Mutations in an antibody Fv directed at a DUF3224 domain-containing protein

The target was the DUF3224 domain-containing protein of Jaapia argillacea MUCL 33604.

Target sequence (residues cited without a prefix): MPSIYTSTVMNKWDEDQTIEDTPRVTPAHAIFDLPEVKGKTATELIMSHLPDGNAAYVYAETITAEDFDGKKGSFIVQGSGIWDGKEHKATGTFEVVEGSGTGELKGIKGKGFSENTPKHGYRFEVTF

Starting Fv (heavy chain H:, light chain L:, each numbered sequentially): VH: QVQLVQSGAEVKKPGSSVKVSCKASGYNIAYYGLHWVRQAPGQGLEWMGWILLKLRYTQYNEKFKGRVTITADKSTSTAYMELSSLRSEDTAVYYCARESKDIRYWGQGTTVTVSS VL: DIQMTQSPSSLSASVGDRVTITCKASQNIDKNFAWYQQKPGKAPKSLISSATTLVSGVPSRFSGSGSGTDFTLTISSLQPEDFATYFCQQALSNPRTFGQGTKVEIK

Predicted structure:
């Protein structure tokens, strides 16, 4: 299955943390650019912060792209991941929500990964 | 109460550097994005970059890439913006500002004048 | 970069007037948009976040509307303290970008 890759560029991270107690659960809202697919995300996360500075999270994320393997449209992914507080890196997995595709991405399904090599990005394993 | 207090006005020669400080109180500076925005005399606002210290993330406006460095020190609750290779068009008021849902809490501004 | 174009660049108005300022984004930014007020020699002050949400402590005579590319700030009954410059800002993409400003002056 051919892979599609994009790096991520964080444009916004909105997480109100007025109490520093751990463990704690906080909602977060983020916007990422996805340069390699000429795209953006609208990301909703639930962060679980741990005393050691690590976190686990779950999220749902709308991806809008002008050039997703040559296709224009949007789709939704849902996933989870781990924030390594020592290395300052996030890794995780996600799945395409079937039926969420729009435009030329109608019918998109599959899965993907949040990885850090060469830099933080998404690797998609999807079919149309 | 969230408060951002910036360092005092600076007069600089072209080719030099300036480092503006922004001391935060009333919150943990590691947990919220801190932005730097400048305003030339009689002009609009220009975004320079931001830092989210908890995630060790910085991003700069490409216009300033290579000349701007944004850092923060959690132990002193102070952020810094350094702009190098100064030019006369860098004359502006420089603001630090904390983001919550928007860029909402602003420092008082630091006037930097670049003249020969 | 996303360009933000404000209209008008300036206007003259009297106390009690209804004032409308518009801002157009060069691409769809949904509701990733804010309005700011700035008085001479002062830092900007947030008025509206997420296009329509009134910031806590801002008088109810201020309102924002719009989504996508076209946004409006309305002051329903202009007060003496409202004479200022108003800026719009998109918050979808970095670099964050601002409109050129609208100066509201006393008639």
């Amino acid at each position: 299955m051919p892979s599609i890759y994009t790096s991520t560029v964080m444009n916004k991270w909105d997480e109100d943390q007025t109490i520093e107690d751990t463990p704690r659960v906080t909602p977060a809202h983020a916007i990422f650019d996805l340069p390699e697919v000429k795209g953006k995300t609208a990301t909703e996360l639930i962060m679980s912060h741990l005393p050691d500075g690590n976190a686990a999270y779950v999220y749902a994320e709308t991806i809008t792209a002008e050039d997703f393997d040559g296709k224009k449209g949007s789709f939704i992914v849902q996933g989870s991941g781990i924030w390594d507080g020592k290395e300052h890196k996030a890794t995780g997995t996600f799945e395409v929500v079937e039926g969420s595709g729009t435009g030329e991405l109608k019918g998109i399904k599959g899965k993907g990964f949040s990885e850090n090599t060469p830099k933080h990005g998404y690797r998609f394993e999807v079919t149309f | 109460q969230v408060q951002l207090v910036q360092s005092g006005a600076e007069v600089k020669k072209p080719g030099s550097s300036v480092k503006v400080s922004c001391k935060a109180s009333g919150y943990n500076i590691a947990y919220y994005g801190l932005h730097w925005v400048r305003q030339a005399p009689g002009q609009g606002l220009e975004w320079m970059g931001w830092i989210l210290l908890k995630l060790r993330y910085t991003q700069y406006n490409e216009k300033f890439k290579g000349r701007v460095t944004i850092t923060a020190d959690k132990s002193t609750s102070t952020a810094y913006m350094e702009l190098s290779s100064l030019r006369s068009e860098d004359t502006a008021v420089y603001y630090c500002a904390r983001e919550s849902k928007d860029i909402r809490y602003w420092g008082q501004g630091t006037t930097v004048t670049v003249s020969s | 970069d996303i360009q933000m174009t404000q209209s008008p660049s300036s206007l003259s108005a009297s106390v009690g007037d209804r004032v409308t300022i518009t801002c157009k984004a060069s691409q769809n930014i949904d509701k990733n948009f804010a309005w700011y007020q700035q008085k001479p020699g002062k830092a900007p002050k947030s008025l509206i976040s997420s296009a329509t949400t009134l910031v806590s402590g801002v008088p109810s005579r201020f309102s924002g509307s719009g989504s996508g590319t076209d946004f409006t700030l309305t002051i329903s009954s202009l007060q003496p303290e409202d004479f200022a410059t108003y800026f719009c800002q998109q918050a979808l993409s970095n670099p964050r970008t601002f409109g050129q400003g609208t100066k509201v002056e006393i008639k």

All structures and binding outcomes described here were computational predictions, not measurements.

1. The first trial combined H:p.Leu52Asn, H:p.Ser100Tyr and L:p.Asn94Tyr, and predicted affinity was far lower than for the starting Fv, which remained the working design. Originally, H:Leu52 rested against Trp13, H:Ser100 grazed Asp14, and L:Asn94 lay against Asn11 and hydrogen-bonded to its backbone. The mutant could not be placed reliably on the target, so the loss could not be traced to any one contact.

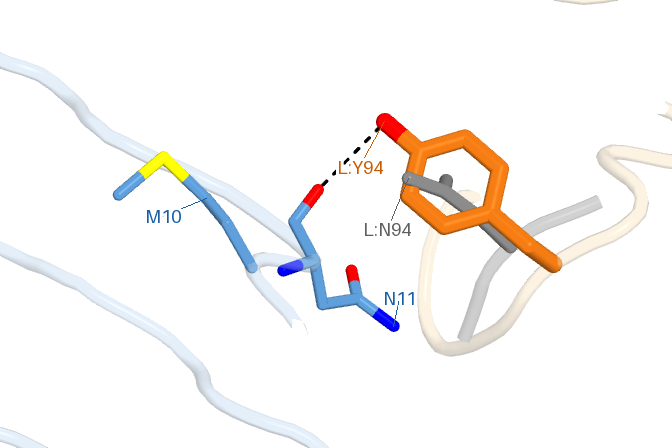
L:p.Asn94Tyr beside Met10 and Asn11, with the old side chain in gray, the new one in orange and target residues in blue. Throughout, dashed lines are the polar contacts of just the one model drawn; the text goes by what most predictions agree on, which may be fewer bonds.

2. Together, H:p.Tyr57His and H:p.Ser100Tyr were predicted to boost binding. H:His57 preserved the tyrosine's packing and hydrogen bond to the backbone of Met10, while H:Tyr100 reached Asp16, although H:Lys101 lost its salt bridge to Asp14. The larger ring at H:100 may have covered this target loop better than serine, but neither mutation was tested alone. Both entered the working design.

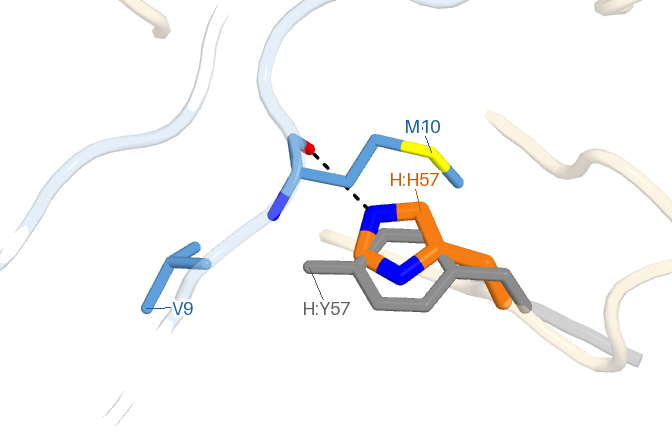
H:p.Tyr57His with target residues Val9 and Met10.

3. The combination of H:p.Trp50Glu, H:p.Tyr100Asn and L:p.Asn94Thr came out far behind the working design in the prediction. H:Trp50 had spanned Met10, Asn11 and Lys12, whereas glutamate only brushed Asn11. Packing on Asp16 and the hydrogen bond from L:94 to the Asn11 backbone also disappeared, as did the bond from H:His57 to Met10. The smaller side chains probably left both strand and loop poorly covered.

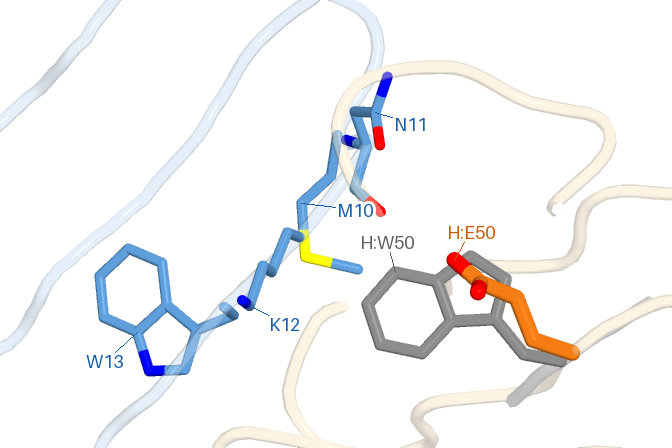
H:p.Trp50Glu with target residues Met10 to Trp13.

4. On its own, H:p.Tyr32Arg gave a poorer predicted binder. The tyrosine had packed against Gln17 and hydrogen-bonded to Asp16 and the backbone of Gln17 and Thr18. Arginine exchanged all this for a salt bridge to Asp14, suggesting that a complementary charge was worth less than a close fit to this acidic loop.

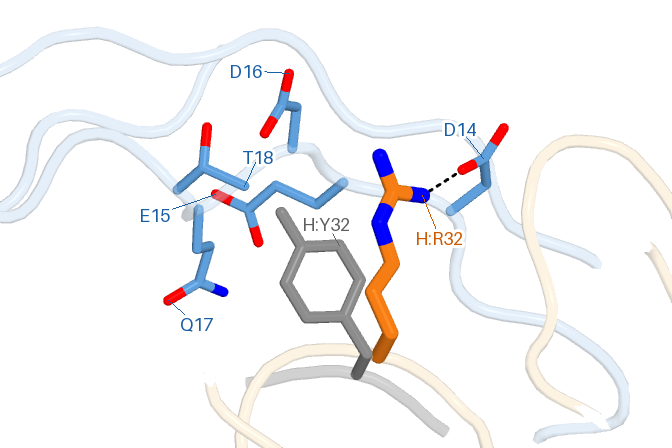
H:p.Tyr32Arg with target residues Asp14 to Thr18.

5. The mutation L:p.Asn32Leu was disfavored by the calculation. Leucine packed against Ile31, which asparagine had scarcely reached, but L:Leu92 lost its own contact there. Meanwhile, Lys12 gained a salbridge to H:Glu99 and an unfavorable positive neighbor in L:Arg96. The new hydrophobic contact may simply have displaced an existing one.

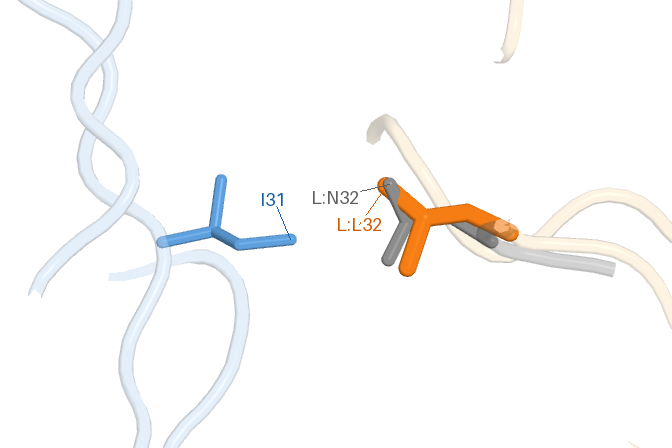
L:p.Asn32Leu with target residue Ile31.

6. With H:p.Tyr31Gln, predicted affinity was essentially unchanged, and the mutation was not retained. Glutamine kept the contact with Gln17 but not Glu20, while H:Lys54 left the like-charged Arg24 and paired with Glu15. Either the aromatic ring contributed little or these changes offset each other.

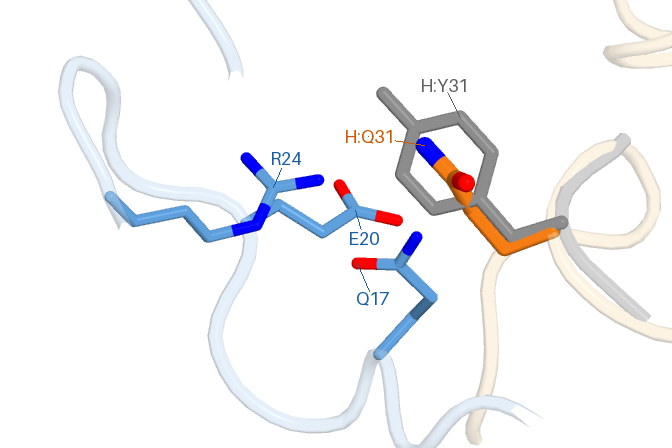
H:p.Tyr31Gln with target residues Gln17, Glu20 and Arg24.

7. Introducing H:p.Asn28Leu, H:p.Leu52Arg and L:p.Leu92Phe was predicted to diminish binding greatly. The original residues had hydrogen-bonded to Glu20, packed against Trp13, and covered Ile31 and Lys40, respectively. No dependable model of the new complex emerged. Removing a hydrogen-bonding amide and placing a charge beside Trp13 were plausible causes, but could not be separated from the change at L:92.

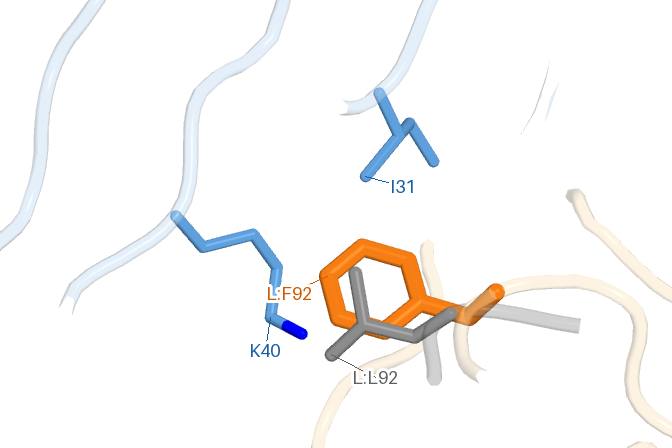
L:p.Leu92Phe with target residues Ile31 and Lys40.

8. The pair H:p.Trp50Gly and L:p.Asn94Tyr produced a much poorer predicted binder. Both original residues had engaged the target strand around Asn11, and the mutant's position on the target was too uncertain to interpret. Glycine presumably left a gap where the indole had been, while tyrosine may have been too bulky to reproduce asparagine's bond to the backbone.

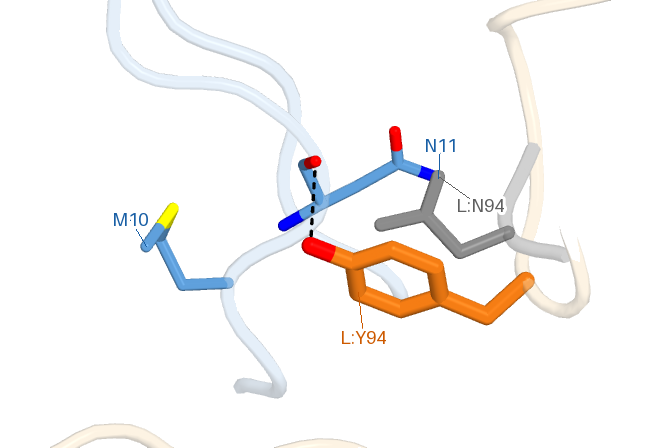
L:p.Asn94Tyr with target residues Met10 and Asn11.

9. The single mutation H:p.Tyr31Asn came out ahead in the prediction and joined the working design. Tyrosine had only packed against Gln17 and Glu20. Asparagine stayed against Gln17, bonded to it through its own backbone, and added a hydrogen bond to Glu20. Since glutamine had brought no gain, the shorter amide's geometry probably mattered more than polarity alone.

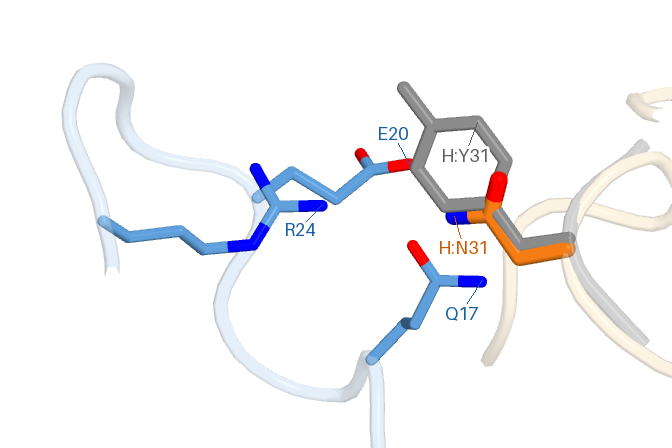
H:p.Tyr31Asn with target residues Gln17, Glu20 and Arg24.

10. After H:p.Asn28His and H:p.Glu99Trp, predicted affinity was far lower. Histidine lost the hydrogen bond to Glu20, and tryptophan gave up the salt bridge to Lys12 without finding a stable contact of its own. H:Tyr32 also lost its bonds to the backbone of Gln17 and Thr18. New contacts elsewhere, including one between H:Gln59 and Val9, apparently did not compensate.

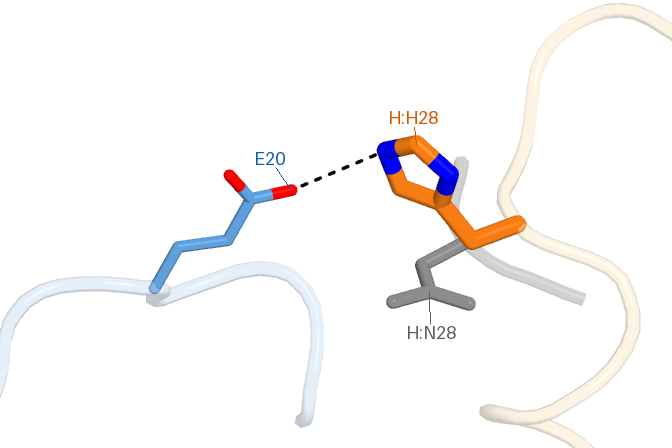
H:p.Asn28His with target residue Glu20.

11. A variant carrying H:p.Leu55Val and L:p.Asn94Arg was strongly disfavored by the calculation. H:Leu55 had occupied a hydrophobic patch formed by Met10, Trp13 and Trp83, of which the shorter valine reached only Trp83. Arginine lost the bond to the Asn11 backbone and merely skimmed Asn11 and Asp33. Either loss could have contributed.

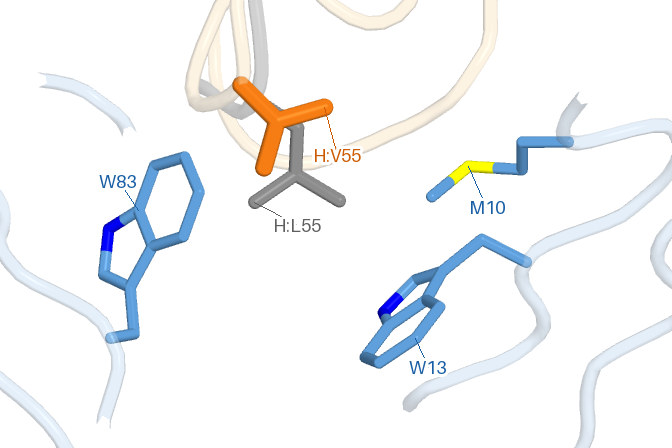
H:p.Leu55Val with target residues Met10, Trp13 and Trp83.

12. By itself, H:p.Leu52Glu was predicted to diminish binding sharply. Leucine had lain against Trp13, whereas glutamate made no lasting contact with the target. A carboxylate is costly to strip of water, so this site probably required a nonpolar side chain, consistent with the earlier combinations containing asparagine or arginine here.

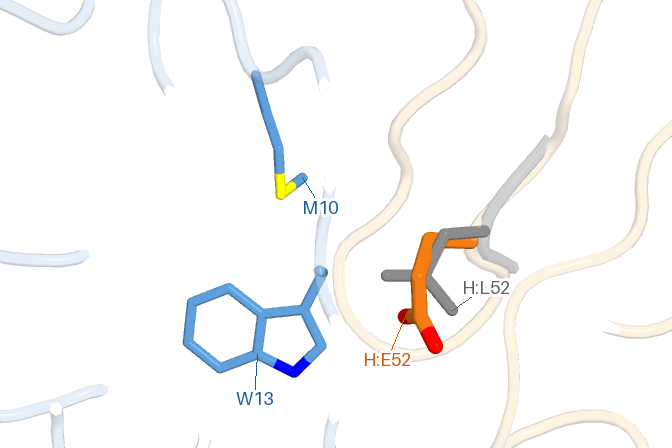
H:p.Leu52Glu with target residues Met10 and Trp13.

13. The set H:p.Asn28Tyr, H:p.Leu55Pro and L:p.Ser93Thr fell far behind in the prediction. Glu20 lost its hydrogen bonds to both H:28 and H:Asn31, and Gln17 lost its bond to H:Lys54. Threonine touched Lys40 without the hydrogen bond that serine had made. Proline still contacted Met10, Trp13 and Trp83, so the polar losses offered the readier explanation, though it may also have strained its loop.

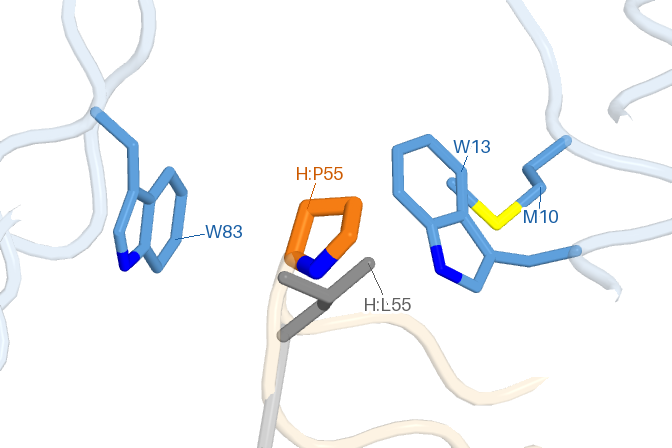
H:p.Leu55Pro with target residues Met10, Trp13 and Trp83.

14. With L:p.Arg96Gly, predicted affinity was lower. Arginine had hydrogen-bonded to the Asn11 backbone, whereas glycine made no persistent contact, and the backbone of H:Lys101 also released Lys12. A new salt bridge between H:Asp102 and Lys12 seemingly could not replace these bonds to the strand.

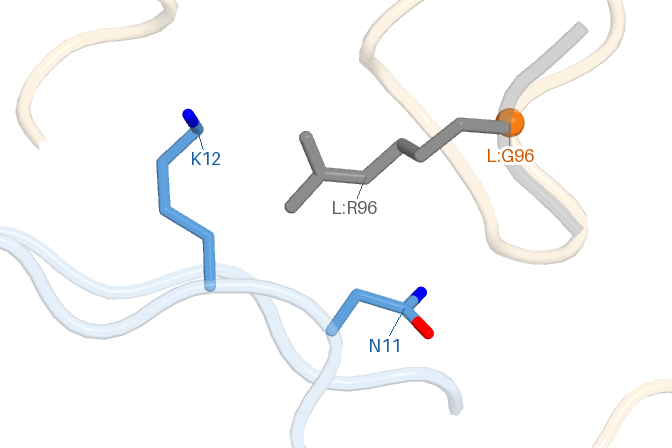
L:p.Arg96Gly with target residues Asn11 and Lys12.

15. Combining L:p.Leu92Asp with L:p.Asn94Arg gave a far poorer predicted binder. Both new residues formed salt bridges, aspartate with Lys40 and arginine with Asp33. However, packing on Ile31 was lost, along with the hydrogen bonds from L:94 to the Asn11 backbone and from L:Ser93 to Lys40. As at H:32, ion pairs appeared to be weak substitutes for the contacts they replaced.

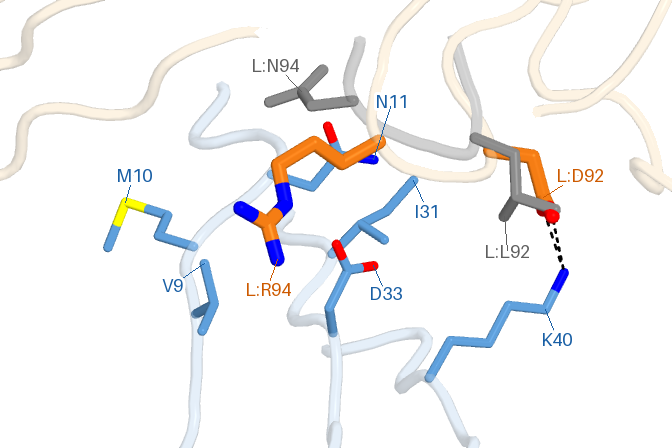
L:p.Leu92Asp and L:p.Asn94Arg with target residues including Asn11, Ile31, Asp33 and Lys40.

16. Jointly, H:p.Leu55Phe, L:p.Asn32Tyr and L:p.Leu92Trp were favored by the calculation and were retained. Phenylalanine kept leucine's contacts with Met10, Trp13 and Trp83. L:Tyr32 packed against His29 and Ile31 and hydrogen-bonded to His29. L:Trp92 still covered Ile31 and Lys40, with its backbone hydrogen bond now going to Lys40 instead of Asn11. Unlike in trial 5, both light-chain positions thus shared Ile31. Broader aromatic packing may have outweighed the lost bonds from H:Asn31 to Glu20 and H:Lys54 to Gln17, perhaps helped by that lysine leaving Arg24 for Glu15. No single mutation could be credited.

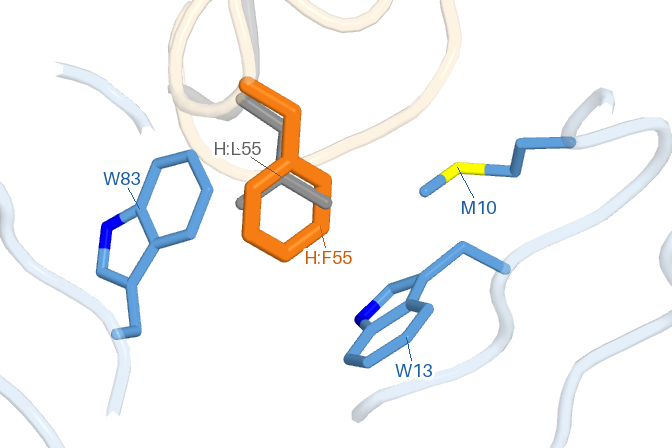
H:p.Leu55Phe with target residues Met10, Trp13 and Trp83.

The best design overall carried H:p.Tyr31Asn, H:p.Leu55Phe, H:p.Tyr57His, H:p.Ser100Tyr, L:p.Asn32Tyr and L:p.Leu92Trp. Its interface was modelled with confidence, and its predicted affinity was far higher than that of the starting Fv.

Final Fv sequence: VH: QVQLVQSGAEVKKPGSSVKVSCKASGYNIANYGLHWVRQAPGQGLEWMGWILLKFRHTQYNEKFKGRVTITADKSTSTAYMELSSLRSEDTAVYYCAREYKDIRYWGQGTTVTVSS VL: DIQMTQSPSSLSASVGDRVTITCKASQNIDKYFAWYQQKPGKAPKSLISSATTLVSGVPSRFSGSGSGTDFTLTISSLQPEDFATYFCQQAWSNPRTFGQGTKVEIK

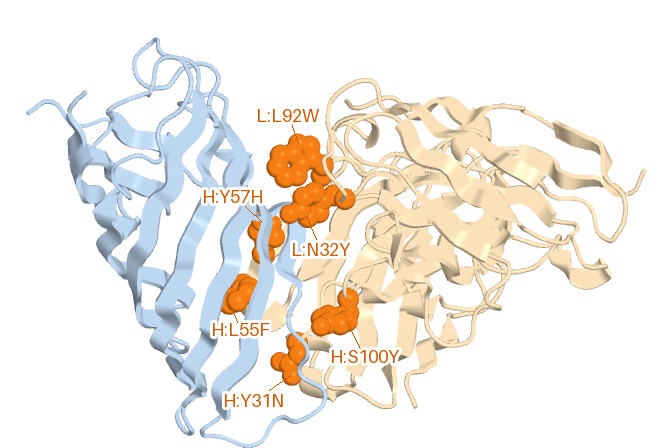
The final complex, with the target in pale blue, the binder in pale orange and side chains that differ from the start as orange spheres.

Against this target, the predictions favored a binder that held the Met10 to Asp14 strand through both packing and hydrogen bonds to its backbone. Single mutations supported a nonpolar leucine at H:52 against Trp13 and arginine at L:96 for the Asn11 backbone. Evidence for the broad ring of H:Trp50, the small amide of L:Asn94 and the charge of H:Glu99 came only from combined mutations. Along the Glu15 to Glu20 loop, the predictions preferred tyrosine at H:32 and asparagine at H:31, and probably also asparagine at H:28 and tyrosine at H:100. Aromatic residues were favored as a group at H:55, over Met10, Trp13 and Trp83, and at L:32 and L:92, around Ile31. The calculations argued against placing charge at H:52, shrinking H:Trp50, replacing L:Asn94, or trading fitted hydrogen bonds and packing for new salt bridges.